User: The target is the addiction module toxin RelE from Cytophagia: MNFNVRATLGFKRQLKKIVKKHPDMKGQIDKLIDVLTIEPSMGTPLGKDCFKIRLAIPSKNKGKSGGARVITHVKVLGEVVFLLSIYDKSEQDSVTDATLDTWIEDLSE

The starting nanobody, numbered sequentially along its chain, is: DVQLQASGGGSVQAGGSLRLSCVASQNIASLKAVGWYRQVPGSQRERVALIANDLKFYAGSVEGRFTISRDNAKNSIYLQMNNLKPEDSAVYYCRARNSREYWGQGTQVTVSS

Structure prediction before any mutation:
């Protein structure tokens, strides 16, 4: 079963900023999108059918403190994974439940 | 069909190391995802490590201590487990996937304090 992967406008803006600093992240995200079509529930559960995925930034140090984080939301019945956010862990802490609620509500628009 | 044979489990003291191996009956280069999962009795099976599309993913509890690798020439998937802790004790299963999902029979890892 293959899921569709859809990026939000917010995710696209954040990705553009990261790729500007780290051009090799575009390839990493392309690879992750392929993975998510067959592994939609990848990552650490955050609740609300959201997941946090640790993704290396190849031009930076290895390890979880030096990488990017991708936040997803999975709609199993719709067979779709939404890419909600991407951020450099060194520049942003984790995501709050209130922020997740806002992002999920915006998807129904 | 792909058949997977897992091995390398055993008993070790905390701080020790083990290397798990999983041999596939067919060429693993065509598999989209290969990985290791573990299960403690009474709990759901959890993903420990995964290779998919050349990306490696690890559970937070094992990151920095475990290393997944594949050797396509030997049709093998490995999990190097270093600095083992009692909470790592479980049955470990290898998994491979393309359009279908394939599982090994599991190998027991027991870490004593």
């Amino acid at each position: 079963m293959n899921f569709n992967v859809r990026a939000t406008l917010g995710f696209k803006r954040q990705l553009k900023k990261i790729v500007k600093k780290h051009p090799d992240m575009k390839g990493q995200i392309d690879k992750l999108i392929d993975v998510l079509t067959i592994e939609p529930s990848m990552g650490t559960p955050l609740g609300k059918d959201c997941f946090k995925i640790r993704l290396a930034i190849p031009s930076k140090n290895k390890g979880k403190s030096g990488g990017a984080r991708v936040i997803t939301h999975v709609k199993v019945l719709g067979e779709v994974v939404f890419l909600l956010s991407i951020y450099d862990k060194s520049e942003q802490d984790s995501v709050t439940d209130a922020t997740l609620d806002t992002w999920i509500e915006d998807l129904s628009e | 069909d792909v058949q997977l044979q897992a091995s390398g489990g055993g008993s070790v003291q905390a701080g020790g190391s083990l290397r798990l191996s999983c041999v596939a009956s067919q060429n693993i280069a065509s598999l989209k995802a290969v990985g290791w999962y573990r299960q403690v009795p009474g709990s759901q099976r959890e993903r420990v490590a995964l290779i998919a599309n050349d990306l490696k993913f690890y559970a937070g509890s094992v990151e920095g201590r475990f290393t997944i690798s594949r050797d396509n020439a030997k049709n093998s998937i490995y999990l190097q487990m270093n600095n083992l802790k009692p909470e790592d004790s479980a049955v470990y299963y290898c998994r491979a996937r393309n359009s279908r999902e394939y599982w090994g029979q599991g190998t027991q890892v027991t870490v004593s304090s």

Model: All structures and binding outcomes here come from computed predictions rather than measurements.

User: The first mutant combines I28V, K32L, R97L and N98T. In the nanobody, K32 rests against target I38, R97 grazes target M1, I38 and E39, and I28 and N98 make no lasting contact. True or false: it is predicted to bind less well than the parent sequence.

Model: True, far less well. No reliable complex emerges. Removing positive charge near the target's acidic E39 may hurt, but no single mutation can be blamed.

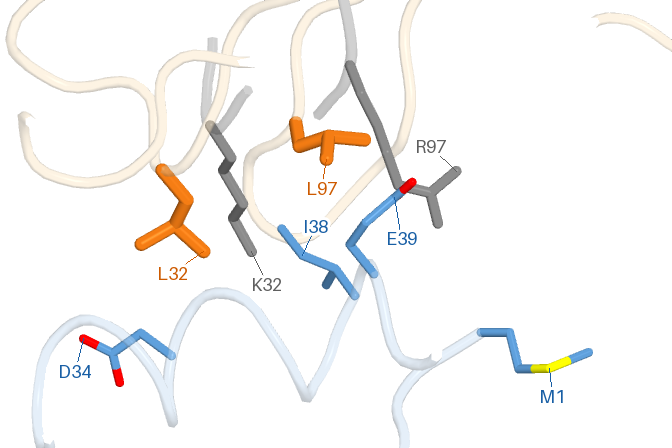
R97L and K32L near target M1, D34, I38 and E39, with old side chains gray, new ones orange and target residues blue. Throughout, dashed lines are the polar contacts of just the one model drawn; the text counts only contacts that most of the models share.

User: Take L50K, L55M, R95D and R97K. In CDR2, L50 touches target M42, and L55 touches the target's K31, L32 and L55. In CDR3, R95 forms a salt bridge with target E39, which R97 brushes. Is predicted binding worse?

Model: Yes, much worse, with no dependable binding pose. Plausibly, aspartate at 95 repels target E39 and lysine at 50 suits the nonpolar methionine poorly, though neither is isolated here.

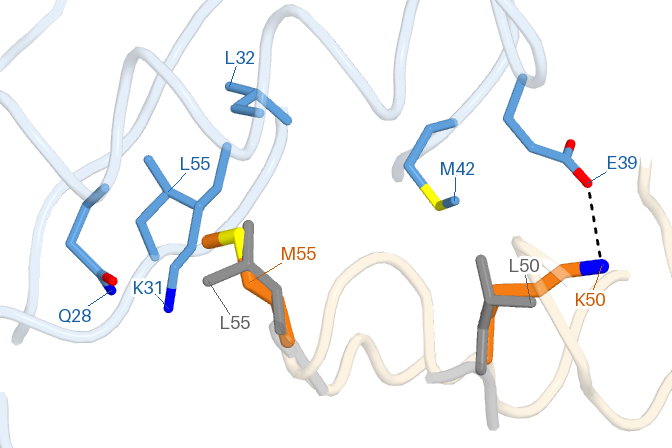
L55M and L50K near target K31, L32, E39, M42 and L55.

User: N53, in CDR2, lies against target K31 and hydrogen-bonds to its backbone and to target D34. Predict the effect of N53Y on complex formation.

Model: Complex formation is predicted to be favoured, and this becomes the parent sequence. Tyrosine keeps the hydrogen bond to D34 and lies across K31, D34 and V35 on the target's helix. Binder K32 and D54 gain salt bridges to target D34 and K31 respectively, while binder R47 and L50 leave target M42. The ring probably helps by covering more helix while still offering a polar group.

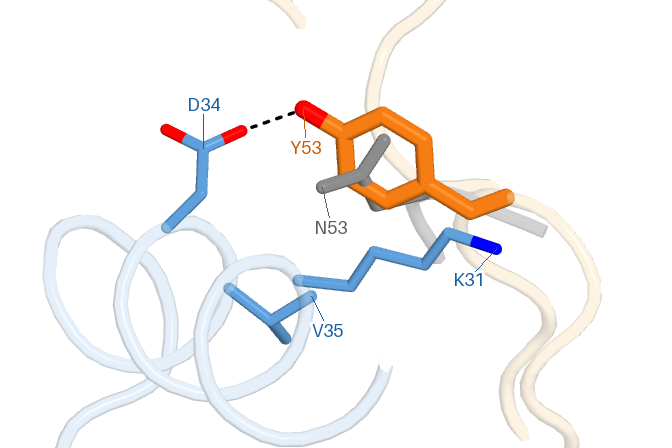
N53Y beside target K31, D34 and V35.

User: Its neighbour A52 sits against target V35. Would A52N be expected to raise or lower binding?

Model: Lower it sharply, most likely. The model cannot place the binder with confidence. Asparagine is probably too large and polar for a close fit against valine.

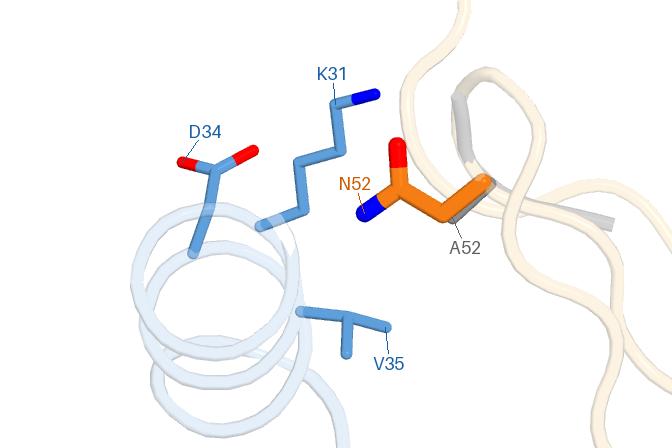
A52N beside target K31, D34 and V35.

User: Consider A29L, L31I, Y53N and D54G. A29 and L31, in CDR1, have no stable target contact, Y53 covers the target helix, and D54 pairs with target K31. Is this mutant predicted to be affinity-enhancing, affinity-reducing or neutral?

Model: Affinity-reducing, by the prediction. N53 recovers its original contacts without reaching target V35, and the salt bridges from binder positions 32 and 54 disappear. Losing the ring is a plausible cause, since this reverses the earlier gain, but the mutations come together.

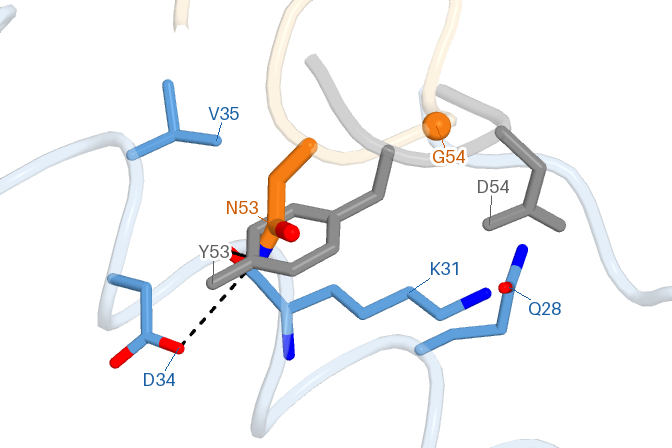
Y53N and D54G near target Q28, K31, D34 and V35.

User: D54Q alone replaces that CDR2 partner of target K31. Is it a better predicted binder than the parent sequence?

Model: No, a poorer one. Q54 hydrogen-bonds to K31 in place of the salt bridge. Although binder R47 regains target M42, binder K32 loses its bridge to target D34, and Y53 loses both its hydrogen bond to D34 and its contact with K31. The longer side chain may unsettle its neighbours.

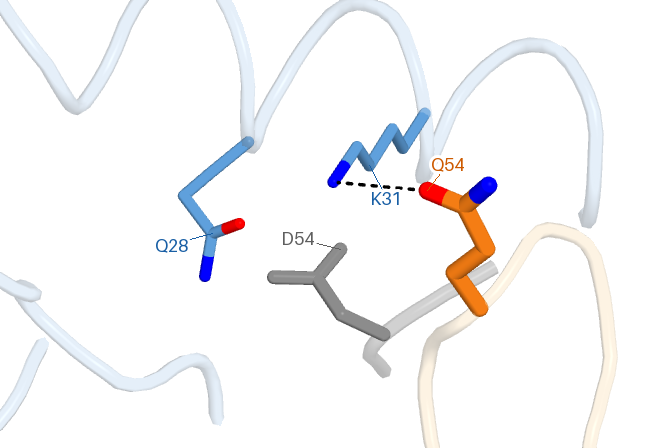
D54Q beside target Q28 and K31.

User: Now take Y53L, D54N, L55I and R95L. Y53 and L55 lie against the target helix, while D54 and R95 pair with target K31 and E39. True or false: predicted binding falls below that of the parent sequence.

Model: True, far below, and no credible pose is found. The mutant removes the ring and the charges behind both pairings, so the individual costs cannot be separated.

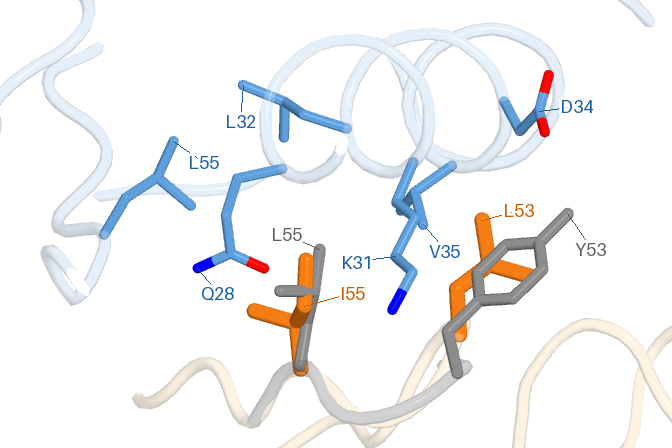
Y53L and L55I near target K31, L32, D34, V35 and L55.

User: A52F puts an aromatic ring where alanine meets target V35. Is it expected to bind worse?

Model: Yes, far worse. The complex is not confidently predicted. Since nonpolar phenylalanine fares as badly as asparagine, lack of room is the likelier explanation.

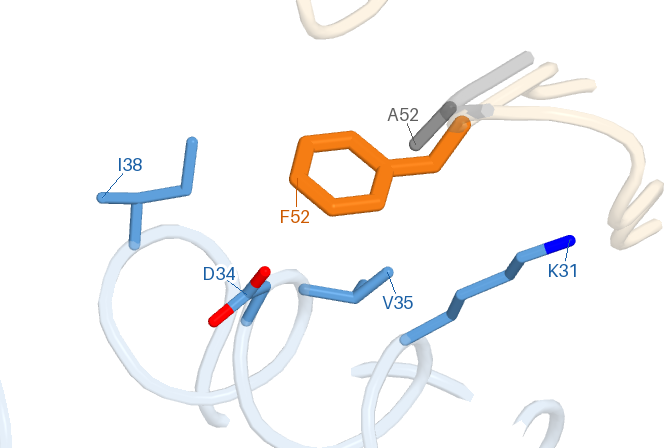
A52F beside target K31, D34, V35 and I38.

User: Y53G removes the side chain that spans target K31, D34 and V35. What is predicted for complex formation?

Model: It is predicted to be strongly disfavoured, with no trustworthy pose. Glycine offers neither the ring's surface nor a side-chain hydrogen bond, and it may also loosen CDR2.

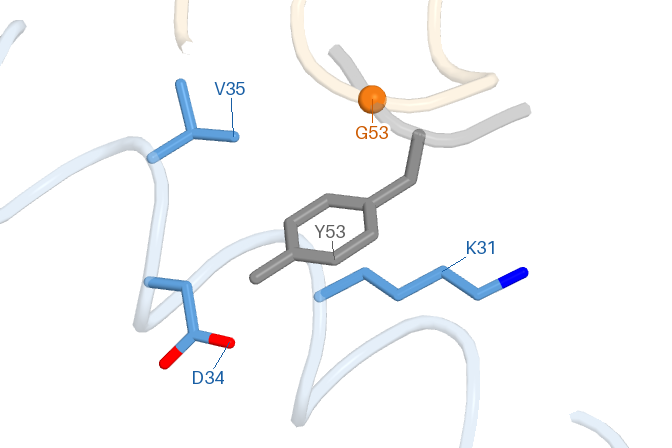
Y53G beside target K31, D34 and V35.

User: In the parent sequence, L50 in CDR2 now leans on target E39. Should L50V raise or lower predicted binding?

Model: Raise it, most likely, so L50V is carried forward. V50 contacts target M42, as does framework residue R47, although A52 slips away from target V35. The shorter side chain seems to fit better against the methionine, a more natural partner than charged glutamate.

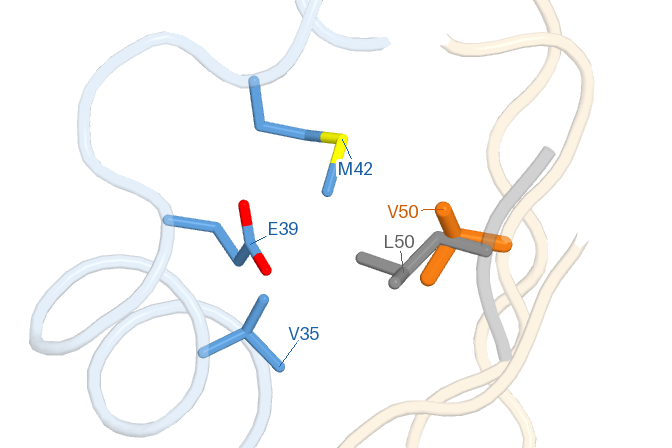
L50V beside target V35, E39 and M42.

User: F57, in CDR2, nestles against target L32, M42 and I53. How does the prediction classify the effect of F57V on affinity?

Model: As strongly affinity-reducing. No convincing complex forms in the model. Those nonpolar target residues come from a helix, a loop and a strand, and valine is probably too small to span them.

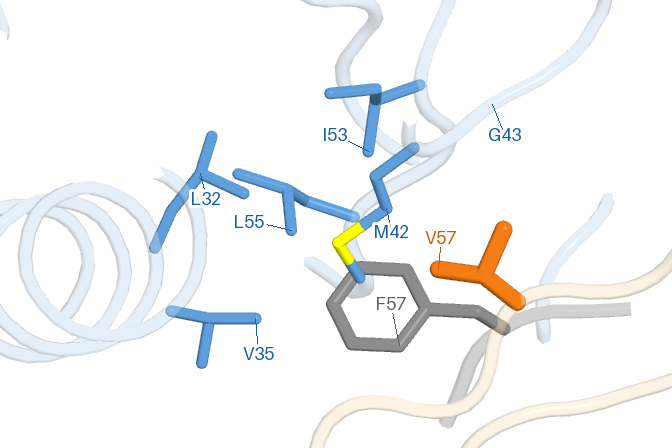
F57V among target L32, V35, M42, I53 and L55.

User: F57I puts a somewhat larger side chain against that same patch. Is it predicted to outperform the parent sequence?

Model: No, it is a much poorer predicted binder. I57 keeps target M42 and I53 but misses L32. Added contacts from binder A52 to target V35 and binder E63 to target R54 do not compensate. The patch appears to need the reach and breadth of phenylalanine.

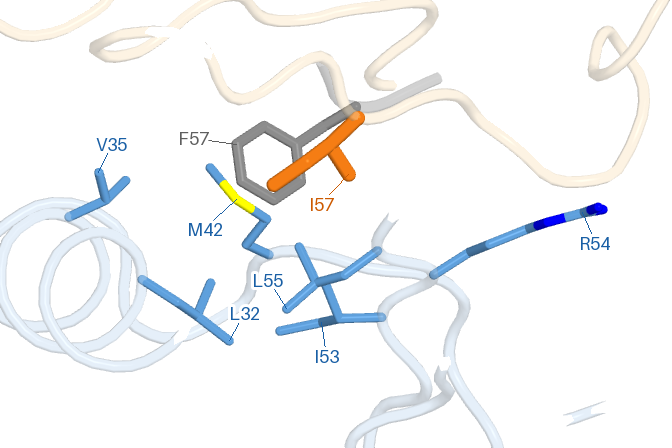
F57I among target L32, V35, M42, I53 and L55.

User: D54G by itself removes the side chain paired with target K31. True or false: predicted binding is weaker than for the parent sequence.

Model: False, it is about the same, and the parent sequence stays. G54 makes no steady contact, binder K32 leaves target D34, and Y53 trades target K31 for I38 while A52 regains target V35. The salt bridge thus seems dispensable, so glutamine's cost more likely came from disturbing its neighbours.

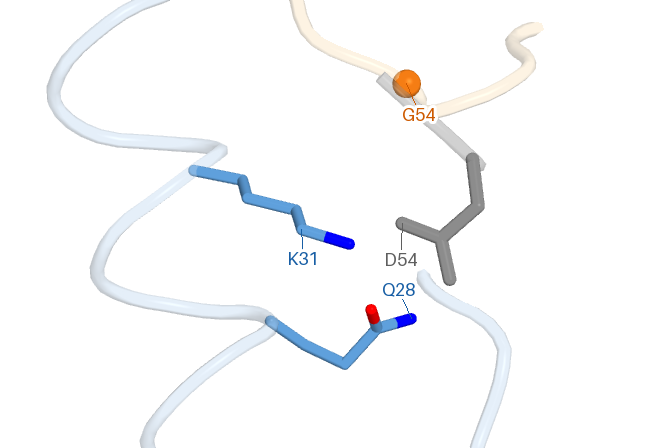
D54G beside target Q28 and K31.

User: R97, in CDR3, now lies against target I38 and hydrogen-bonds to its backbone. Is R97I going to bind worse in the prediction?

Model: Yes, worse. I97 touches target I38 and E39, but its side chain cannot donate a hydrogen bond. That loss, along with the missing positive charge near E39, probably accounts for the drop.

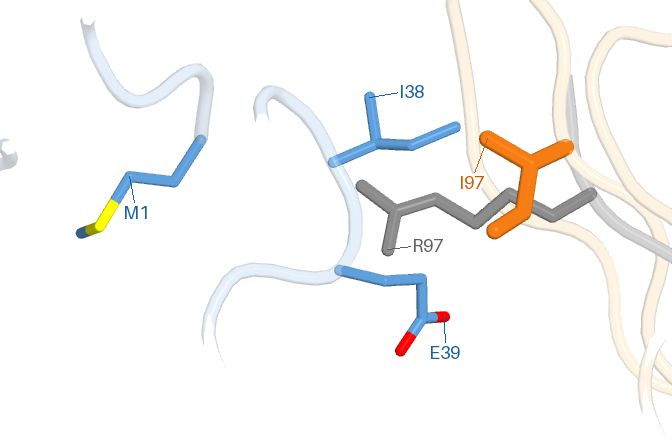
R97I beside target M1, I38 and E39.

User: Take L31F, A33S, D54G and E101V. L31 and A33 in CDR1 and E101 in CDR3 have no lasting target contact, while D54 pairs with target K31. Predict the effect on complex formation.

Model: It is predicted to be favoured, and all four mutations enter the parent sequence. S33 hydrogen-bonds to target E39, while F31, G54 and V101 make no steady contact. Y53 gains target I38, A52 regains target V35, and binder K32 lets go of D34 and I38. The serine's bond is an appealing explanation, as D54G alone is neutral, but indirect effects of F31 or V101 remain possible.

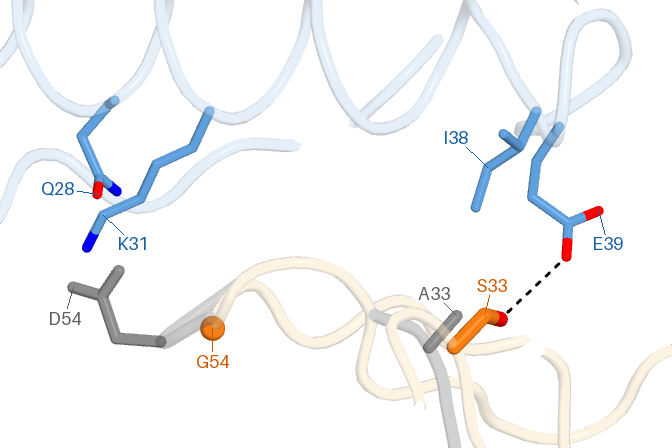
A33S and D54G near target Q28, K31, I38 and E39.

User: S33H replaces that serine bonded to target E39. Would it be expected to raise or lower binding?

Model: Lower it greatly, most likely. H33 still hydrogen-bonds to E39 and presses against it, and binder R47 gains a salt bridge there. However, V50 loses target M42, and R97 loses its bond to the target I38 backbone. The bulkier ring may push these neighbours out of position.

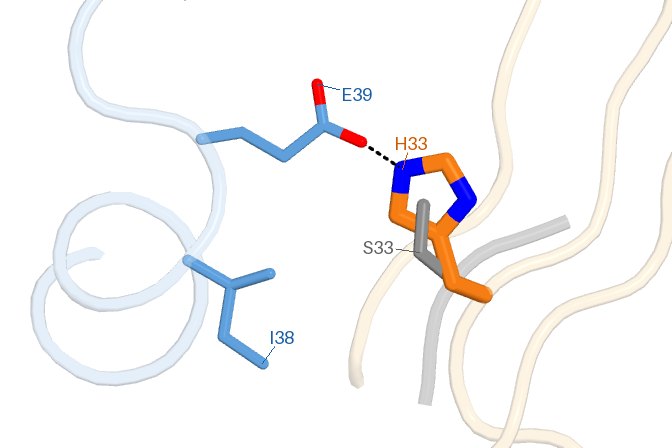
S33H beside target I38 and E39.

User: Consider I28V, V50L, Y53N and K56A. V50 touches target M42, Y53 covers target D34, V35 and I38, and I28 and K56 make no stable contact. Is the predicted effect on affinity enhancing, reducing or neutral?

Model: Strongly reducing, in the model. L50 touches target E39 and M42, and N53 returns to target K31 and D34, leaving V35 and I38. Undoing two individually favourable mutations probably explains much of this, though the others may contribute.

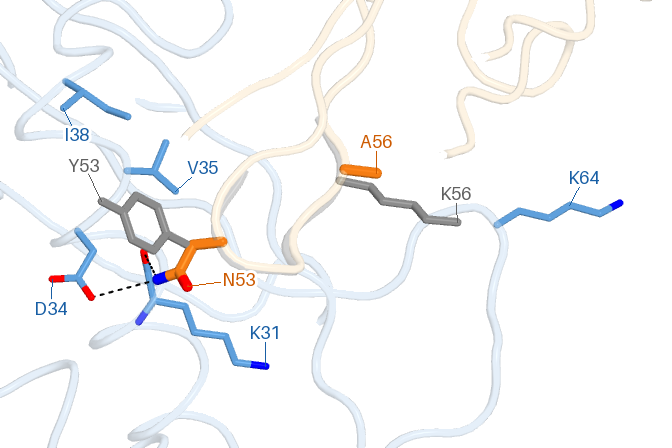
Y53N and K56A near target K31, D34, V35, I38 and K64.

User: Y53L, L55M, F57Y and Y58R all fall in CDR2. Y53 covers the target helix, L55 touches target K31 and L32, F57 meets target L32, V35, M42 and I53, and Y58 has no steady contact. Is this a better predicted binder?

Model: No, a far poorer one. L53 keeps the tyrosine's partners, and M55 adds the target's V35 and L55. Y57 retains M42 and hydrogen-bonds to the target G43 backbone, but abandons L32, V35 and I53. Its hydroxyl may draw the ring out of the nonpolar patch, although this mutant cannot isolate that effect.

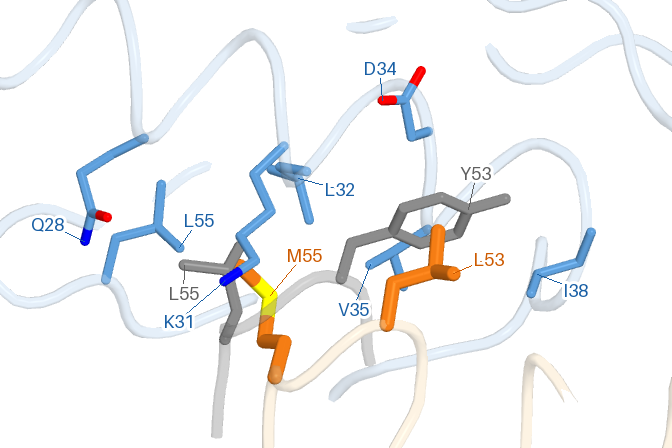
L55M and Y53L near target K31, L32, D34, V35, I38 and L55.

User: A52V modestly enlarges the alanine facing target V35. True or false: it is predicted to bind less well than the parent sequence.

Model: True, far less well. V52 reaches target V35, I38 and E39, but binder L55 loses target L32. As with asparagine and phenylalanine, extra bulk probably stops CDR2 from settling against the helix.

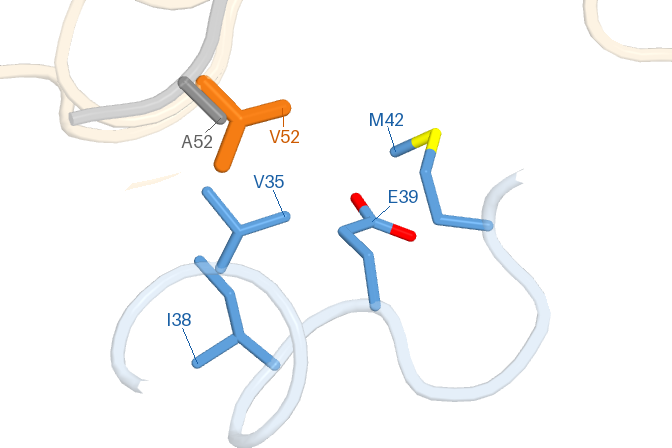
A52V beside target V35, I38, E39 and M42.

User: Which design is best overall, and what does this target want from a binder?

Model: The best carries L31F, A33S, L50V, N53Y, D54G and E101V. Its interface is confidently modelled, and it is predicted to bind far better than the starting nanobody: DVQLQASGGGSVQAGGSLRLSCVASQNIASFKSVGWYRQVPGSQRERVAVIAYGLKFYAGSVEGRFTISRDNAKNSIYLQMNNLKPEDSAVYYCRARNSRVYWGQGTQVTVSS

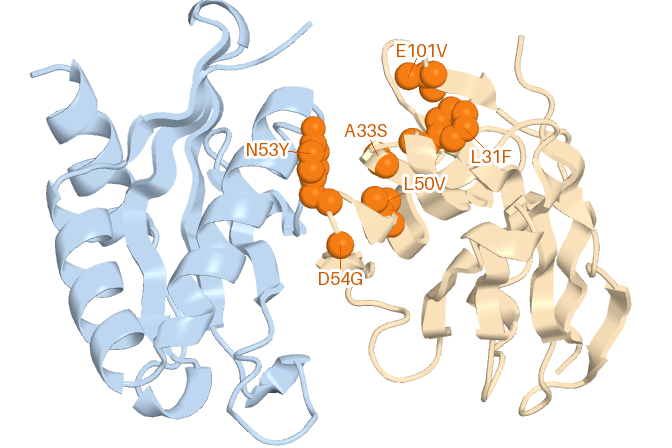
The whole final complex, with the target pale blue, the binder pale orange and side chains that differ from the start as orange spheres.

The predictions favor a CDR2 closely fitted to the target's helix and adjoining nonpolar patch. That means phenylalanine at binder position 57 against target L32, V35, M42 and I53, tyrosine at 53 across target D34, V35 and I38, valine at 50 against target M42, and a small alanine at 52. Binder L55 rests on target K31 and L32, while position 54 tolerates aspartate or glycine.

Around this core they favor polar partners, with arginine at 97 for the target I38 backbone. The best design also pairs S33 and R95 with target E39, and framework E63 with target R54, though their separate contributions are unresolved.

The predictions argue against anything larger than alanine at 52, smaller side chains at 53 or 57, histidine at 33, glutamine at 54 and isoleucine at 97. Added contacts are no guarantee of better predicted binding when they displace those already in place.